# Reading a binder interface on a YdcF family protein

A lone tyrosine stands out among the leucines and glutamates of this site on our target, a YdcF family protein from Myxococcota. The starting design is an 86-residue minibinder. All structures and binding effects here are computed, not measured, and may be mistaken.

Target sequence: MYDALVLLGCRIGPGRALSATAERRVEAAARAFAAGLGPSVIVSGGRRWDGHAEAEVLAEALLARGVPEHALVLELLSLSTCENARYSVELAREMGARELGVVTCDWHMRRALAAFERAGVLARPIPALTPALPIPARLVRAGRERVSFWVDRFATWGAL

Starting binder: MKIEIEITFKDGSKKITIKVDFSSTRKRVKFSKDGVSVYVYRSSDGDLRVKIKTPHGMKALFPLDKKAKKYRYNLFGISYKFSFRE

Structure prediction before any mutation:
């Protein structure tokens, strides 16, 4: 169990629409919360799209998926992955939260964890759902080009 | 610096206005009314920040942009409007 979950923001579509990327991140955070992995969710993202902040829209999506208001902590300042980590760690410190589980897409996870380490926390990964597990590229001849393309697109999916 | 924070609840039945004179010697101000807690403080980098806790327990950290004279957020049907004077 972590002391807090941290959901990293991403681009929000017109009219507050969730992209497929945003949808997967919200779903992973909601499932982690429902599984009891952390008592609260820091929703981090201050960049505005079509007049709406990332954390605003993602937090609404979490509420719709059963994450209660009292579990939500919105961070509305960050404009980059480095700032996501910096301001989330600052909030975590103020909350007395030391163990953090970071929710983002598998392809972004390595960059995210490095940013948290730079901010002074060795955070644990909680990757958003991805396609089927990768097969080692050197073992799959027929899928080698597709696996290579998929691995290139999901380069941060090394937790497997 | 003078900061005005206006919080308008979903049905419009309640509006909270908070006026804070955040002079050069003051590092933080706390205010509570009707289950809403507001904390205005200066970070170690000198930036002003606002934390708000709602009656239902949601917490939000807002930026304060000194160059913007007015801006707002709408979170879960509650409007947060910020106004500044130097």
């Amino acid at each position: 169990m972590y002391d807090a979950l941290v959901l990293l923001g991403c681009r929000i579509g017109p009219g507050r629409a969730l992209s497929a990327t945003a949808e997967r991140r919200v779903e992973a955070a909601a499932r982690a919360f429902a599984a009891g992995l952390g008592p609260s969710v820091i929703v981090s993202g201050g960049r505005r799209w079509d007049g709406h902040a990332e954390a605003e829209v993602l937090a609404e999506a979490l509420l719709a998926r059963g994450v209660p208001e009292h579990a939500l902590v919105l961070e509305l300042l960050s404009l980059s992955t480095c700032e996501n980590a910096r301001y989330s760690v600052e909030l975590a410190r103020e909350m007395g939260a030391r163990e953090l589980g970071v929710v983002t897409c598998d392809w972004h996870m390595r960059r995210a964890l490095a940013a948290f380490e730079r901010a002074g926390v060795l955070a644990r990964p909680i990757p958003a759902l991805t396609p089927a597990l990768p097969i080692p590229a050197r073992l799959v001849r027929a899928g080698r080009e597709r696996v290579s393309f998929w691995v290139d697109r999901f380069a941060t999916w090394g937790a497997l | 610096m003078k900061i005005e924070i206006e919080i308008t609840f979903k049905d419009g039945s309640k509006k909270i206005t908070i006026k804070v004179d955040f002079s050069s010697t003051r590092k933080r101000v706390k205010f509570s009314k009707d289950g809403v807690s507001v904390y205005v403080y200066r970070s170690s980098d000198g930036d002003l920040r606002v934390k708000i806790k709602t009656p239902h327990g949601m917490k939000a950290l807002f930026p304060l942009d000194k160059k913007a004279k007015k801006y707002r957020y709408n979170l879960f049907g509650i409007s947060y409007k910020f106004s500044f004077r130097e």

The binder's strand 6 pairs with the target's backbone at L72, L74 and L76. On one side, binder strand 5 reaches the helix bearing that tyrosine, target Y87. On the other, binder strand 7 and the following loop meet target E56 through L63.

Each candidate is compared with the parent sequence, the best design so far. Mutations always belong to the binder.

## The binder's sheet and a loop

Is there any binding benefit from T17K? Binder T17, in strand 2, has no lasting contact with the target.

Prediction: No benefit, no harm. The lysine also makes no stable contact, which probably explains the result. The parent stays.

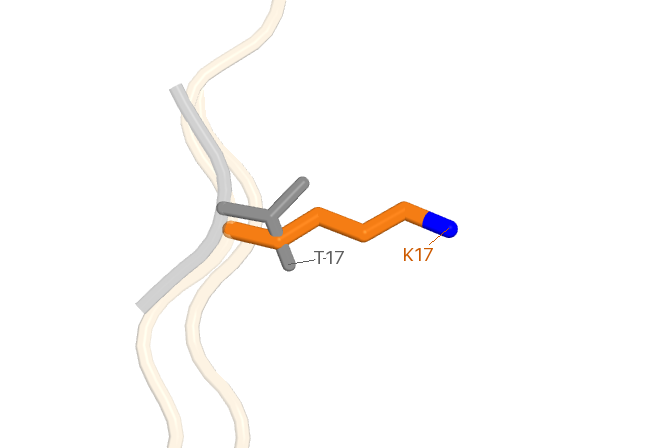
T17K has no target residue near enough to draw; close-ups show old side chains in gray, new ones in orange and target residues in blue. Each close-up shows one of several predicted models, with close polar atoms joined by dashes; the description keeps to bonds found in a majority of the models.

What is the call on L75V: keep, cut or indifferent? Binder L75, in strand 7, rests against target E56 and L74.

Prediction: Keep; binding improves. Valine retains both partners, and binder F76 gains a backbone hydrogen bond to target E60. A shorter, strand-favoring side chain may help the next loop settle. This becomes the parent sequence.

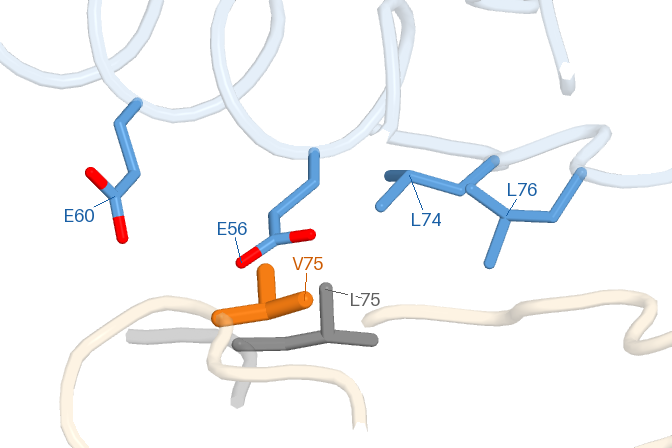
L75V with target E56, E60, L74 and L76.

Would a D47R variant lose its grip? Binder D47, in strand 5, holds no consistent contact with the target.

Prediction: No, its grip stays about the same. Arginine only grazes target Y87, apparently too lightly to matter, and is not adopted.

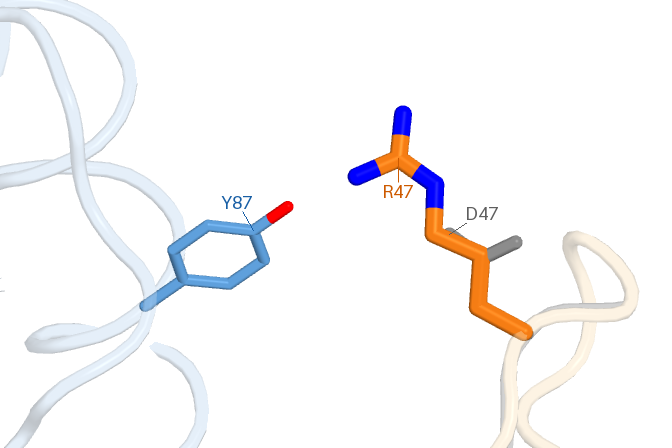
D47R beside target Y87.

How does H56S change affinity? Binder H56 sits in a loop against target E69.

Prediction: Probably leaves it unchanged. Serine stays against E69 and hydrogen-bonds to it, while binder F76 loses its bond to target E60. Gains and losses may cancel, and H56 remains.

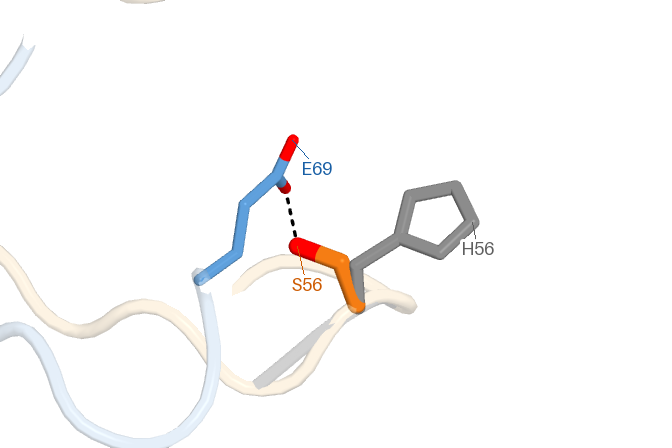
H56S beside target E69.

## Facing the target's helices

Is R49T an upgrade or a downgrade? Binder R49, in strand 5, lies against target L77 and Y87 and forms a salt bridge with E90, although the target's positive R86 is close.

Prediction: A large downgrade, so it is dropped. Threonine merely brushes L77, and binder M58 and P63 lose touch with target L72 and L76, respectively. It probably lacks both the reach to cover Y87 and the charge to pair with E90.

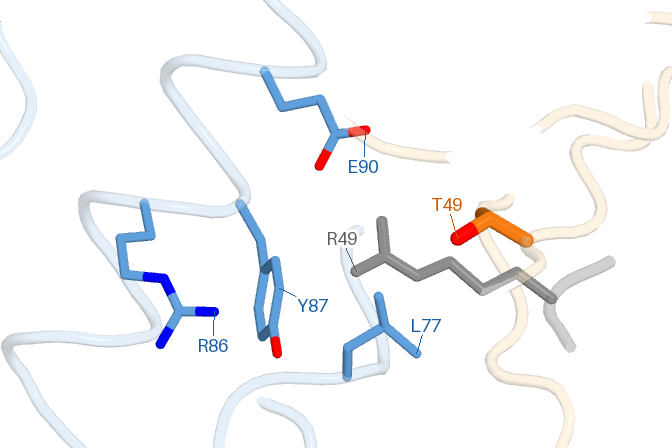
R49T with target L77, R86, Y87 and E90.

Do S44P, K59I and F76D together weaken or strengthen binding? Binder S44 is a loop residue with no regular partner. K59, in strand 6, pairs with the backbone of target L72 and L74 and touches V73. The loop residue F76 nestles among target A59, E60, L63, E69 and L72.

Prediction: They weaken it greatly and are discarded. Proline finds no partner, and isoleucine keeps the pairing but loses V73. Aspartate gives up most of the ring's contacts and puts a negative charge near E69. That is a plausible cause, though not an isolated one.

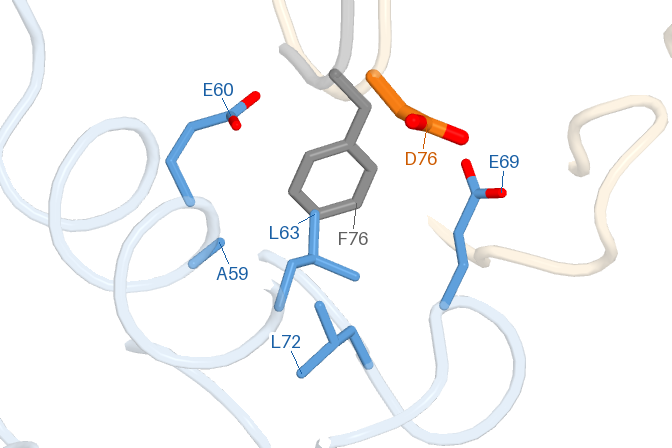
F76D with target A59, E60, L63, E69 and L72.

Does Y73L bring any binding benefit? Binder Y73, in strand 7, leans on target A53 and L76.

Prediction: None; it is a major liability. Leucine only skims target R48, E56 and L76, suggesting that the broad ring fills space it cannot. Y73 stays.

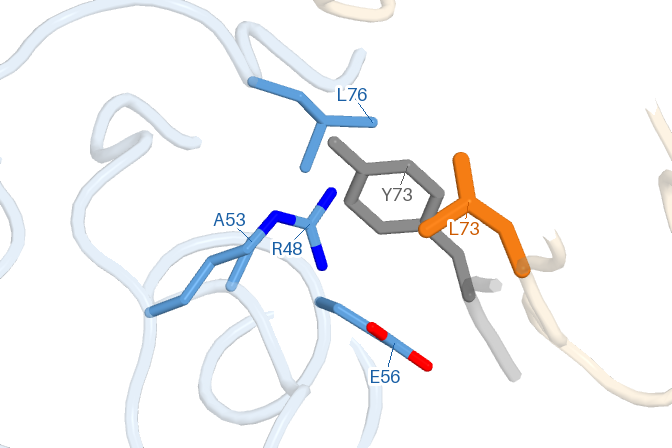
Y73L with target R48, A53, E56 and L76.

Keep, cut or indifferent on K59E, P63H and F76V? Binder K59 pairs with the target strand and touches V73, P63 in strand 6 meets target L76 and L77, and F76 occupies the patch around target L63.

Prediction: Cut; binding worsens sharply. Glutamate preserves the contacts of K59, but histidine loses L76 and valine reaches only target E60 and L63. Reduced nonpolar coverage may be responsible, with the blame unresolved among the mutations.

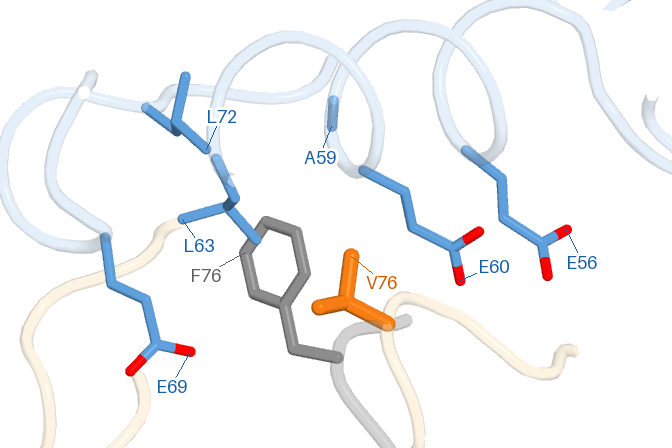
F76V with target E56, A59, E60, L63, E69 and L72.

Would R49H loosen the binder's grip? Binder R49 touches target L77 and Y87 and bridges to E90.

Prediction: Yes, considerably, so the parent stands. Histidine still meets L77 and Y87, but the salt bridge disappears, as does the bond from binder F76 to target E60. Packing alone seems insufficient at position 49.

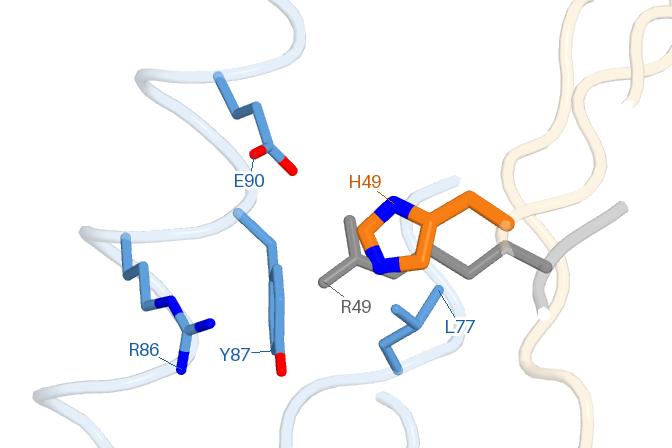
R49H with target L77, R86, Y87 and E90.

How do R49Y, F62L and V75A change affinity? Binder R49 spans target L77, Y87 and E90, F62 in strand 6 covers target L76, and V75 meets target E56 and L74.

Prediction: Probably lower it a great deal, and none is kept. Tyrosine touches E90 without a salt bridge, leucine retains L76, and alanine scarcely reaches its partners. Lost charge pairing and thinner packing could both contribute.

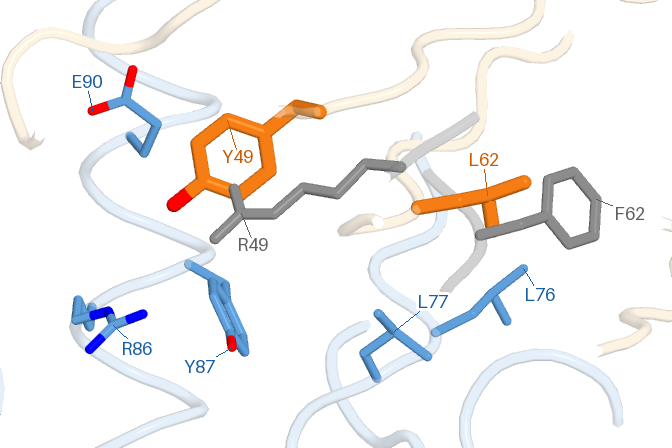
R49Y and F62L with target L76, L77, R86, Y87 and E90.

## Strand 7 and the flanks of the interface

Is the combination D47R, Y71V and N74Q an upgrade or a downgrade? Binder D47 and Y71 have no persistent target partners, while N74, in strand 7 with Y71, makes a backbone hydrogen bond to target E56.

Prediction: An upgrade, and the new parent sequence. Arginine brushes target Y87, valine brushes target R48, and the backbone bond at position 74 shifts to target R16. D47R alone changed little, so the strand 7 mutations may matter, but neither is tested separately.

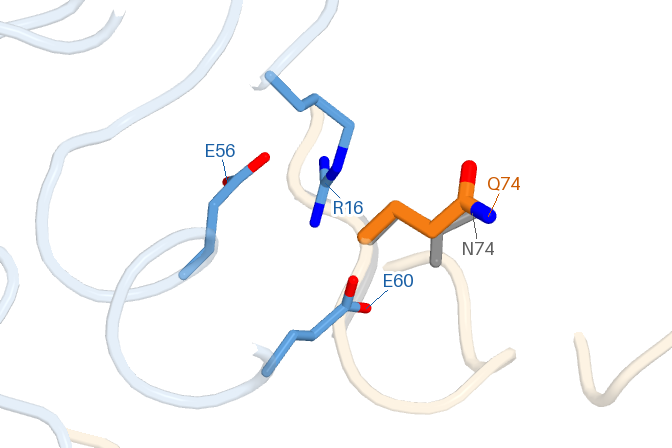
N74Q with target R16, E56 and E60.

Do T54A, D65I and F76D weaken or strengthen binding? Binder T54, in strand 5, grazes target E69, the loop residue D65 has no fixed partner, and F76 fills the patch around target L63.

Prediction: They weaken it severely and are rejected. The model finds no reliable placement for the binder, so new contacts cannot be read. F76D is again a suspect, since aspartate suits a greasy, glutamate-lined patch poorly.

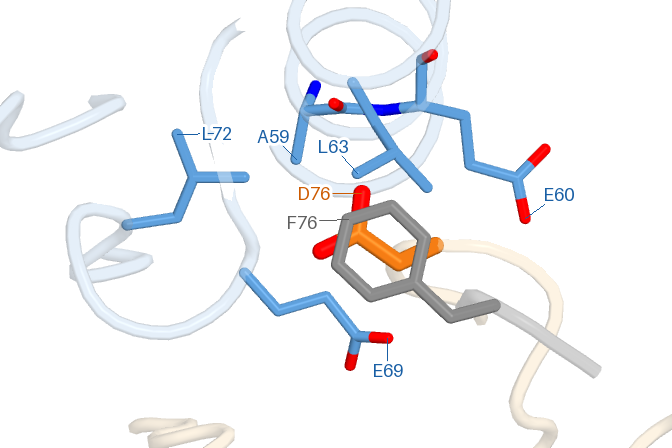
F76D, with the variant laid onto the parent's pose, near target A59, E60, L63, E69 and L72.

Is there any benefit from R49K, H56Y and G57H? Binder R49 engages target L77, Y87 and E90. H56 touches target E69 and now shares a backbone bond with H70. G57, in strand 6, lightly meets target E69, H70 and L72.

Prediction: None; they are a serious liability, and the parent stays. The binder's position becomes uncertain, leaving no contacts to explain why. Lysine preserves the charge, but the bulkier residues at 56 and 57 prevent judging it alone.

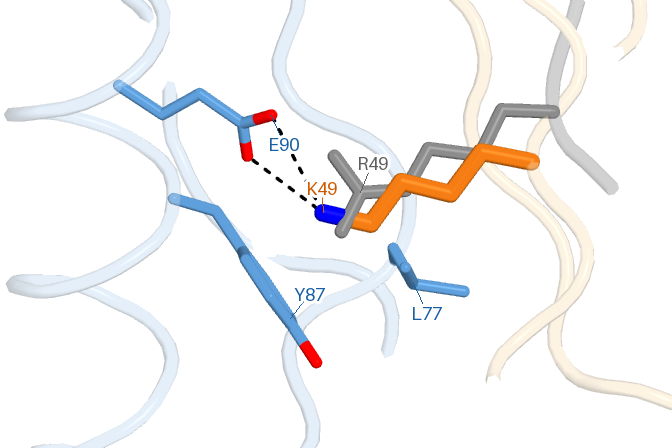
R49K with target L77, Y87 and E90.

## The paired strand and its neighbors

Keep, cut or indifferent on S37D, S43N and K59I? Binder S37 and S43, in strand 4, make no sustained target contact. K59 pairs with target L72 and L74 and touches V73.

Prediction: Cut; binding worsens. Aspartate finds no partner, asparagine bonds to target E90, and isoleucine keeps the contacts of K59. Other hydrogen bonds form, while those to target H70 and R16 vanish. The contacts do not clearly explain the decline.

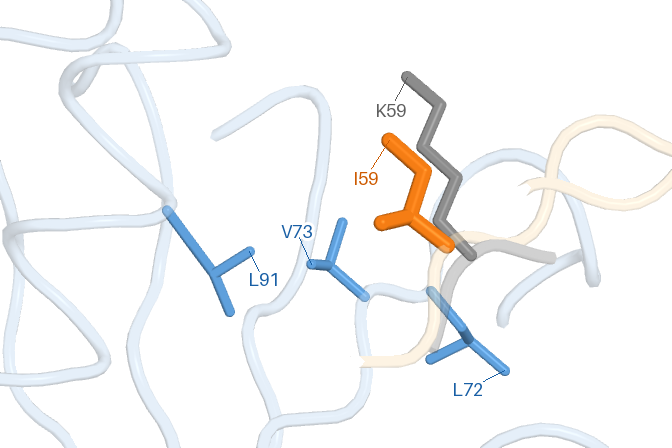
K59I with target L72, V73 and L91.

Would M58Y, K59L and A60L loosen the grip? All sit in binder strand 6: M58 lies against target E69, L72 and L74, K59 pairs with the target strand, and A60 just reaches target L74 and L76.

Prediction: Yes, drastically, so they are left behind. L60 presses on target L74, but tyrosine keeps only E69 and position 59 loses its backbone bond to L72. The added bulk may pry the strands apart.

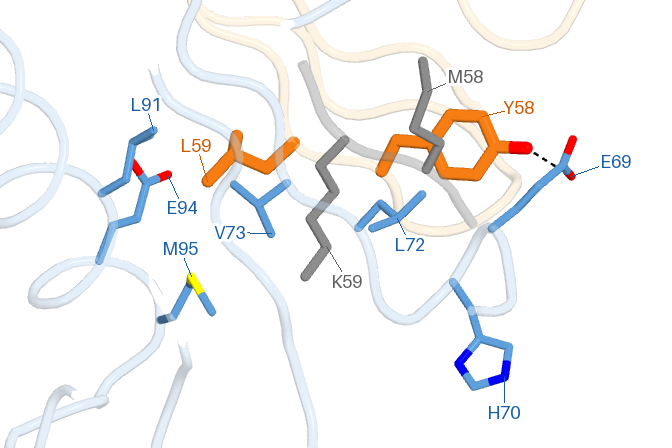
K59L and M58Y with target E69, H70, L72, V73, L91, E94 and M95.

How do R49M, K59M and V75T change affinity? Binder R49 meets target L77, Y87 and E90, K59 runs along target L72 to L74, and V75 touches target E56 and L74.

Prediction: Probably lower it steeply, and the parent is retained. M59 adds contact with target M95, but M49 keeps only L77 and T75 only L74. Losing the E90 salt bridge is a likely contributor.

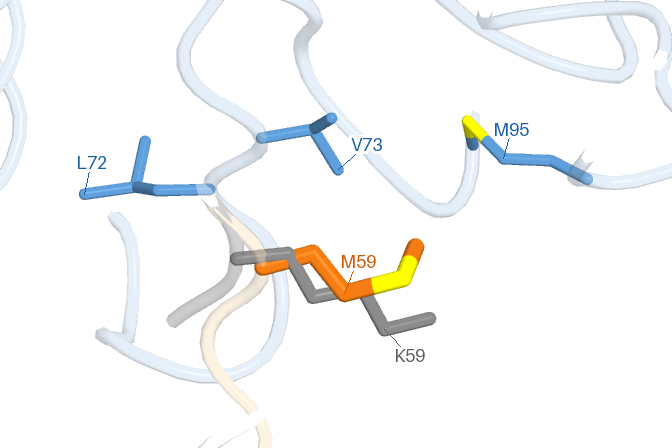
K59M with target L72, V73 and M95.

On the current parent, is R49T an upgrade or a downgrade? Binder R49 still rests on target L77 and Y87 and pairs with E90.

Prediction: A downgrade, milder than before, and again dropped. Threonine retains only L77. Binder S44 and D45 form hydrogen bonds to target E90 and Y87, respectively, perhaps compensating in part.

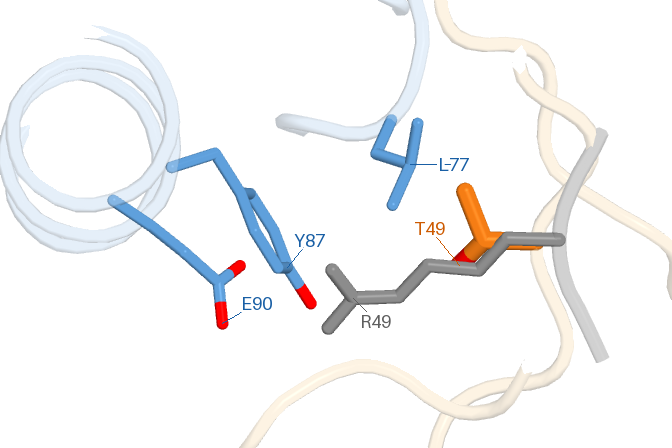
R49T with target L77, Y87 and E90.

Does S44P alone weaken or strengthen binding? Binder S44 has no enduring target contact in the parent.

Prediction: Neither; binding holds steady and the parent stays. Proline makes no stable contact either, suggesting that K59I, F76D or both drove the earlier loss with S44P.

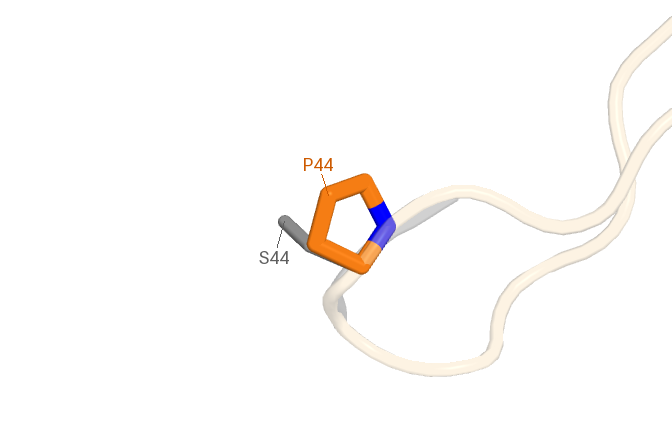
S44P, with no target residue near enough to draw.

## What this target wants

The best design carries D47R, Y71V, N74Q and L75V. It is predicted to bind better than the start, with a confidently modelled interface.

Final binder: MKIEIEITFKDGSKKITIKVDFSSTRKRVKFSKDGVSVYVYRSSDGRLRVKIKTPHGMKALFPLDKKAKKVRYQVFGISYKFSFRE

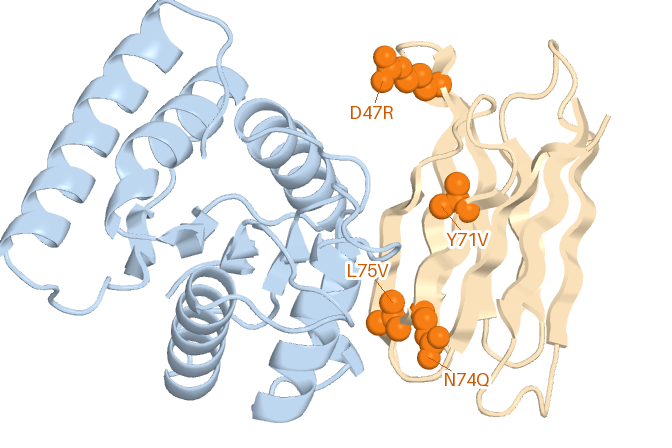
The final complex, with the target pale blue, the binder pale orange and side chains that differ from the start as orange spheres.

The predictions favor a binder strand that pairs through K59 and L61 with target L72, L74 and L76, with nonpolar M58, F62 and P63 covering nearby leucines. Binder position 49 favors arginine, long enough to lie across target L77 and Y87 and charged to meet E90. Binder K51 adds a salt bridge to target E94, though it is never varied.

On the other flank, the predictions favor an aromatic ring at binder 73 and compact valine at 75. Phenylalanine at 76 suits the patch around target L63, and lysine looks safest at 59, but both are only replaced alongside other mutations. Binder positions 17, 44, 47 and 56 tolerate the single changes tried.

The modelled results argue against removing the charge at binder 49, shrinking the rings at 73 or 76, placing an acid beside target E69, or crowding the paired strand.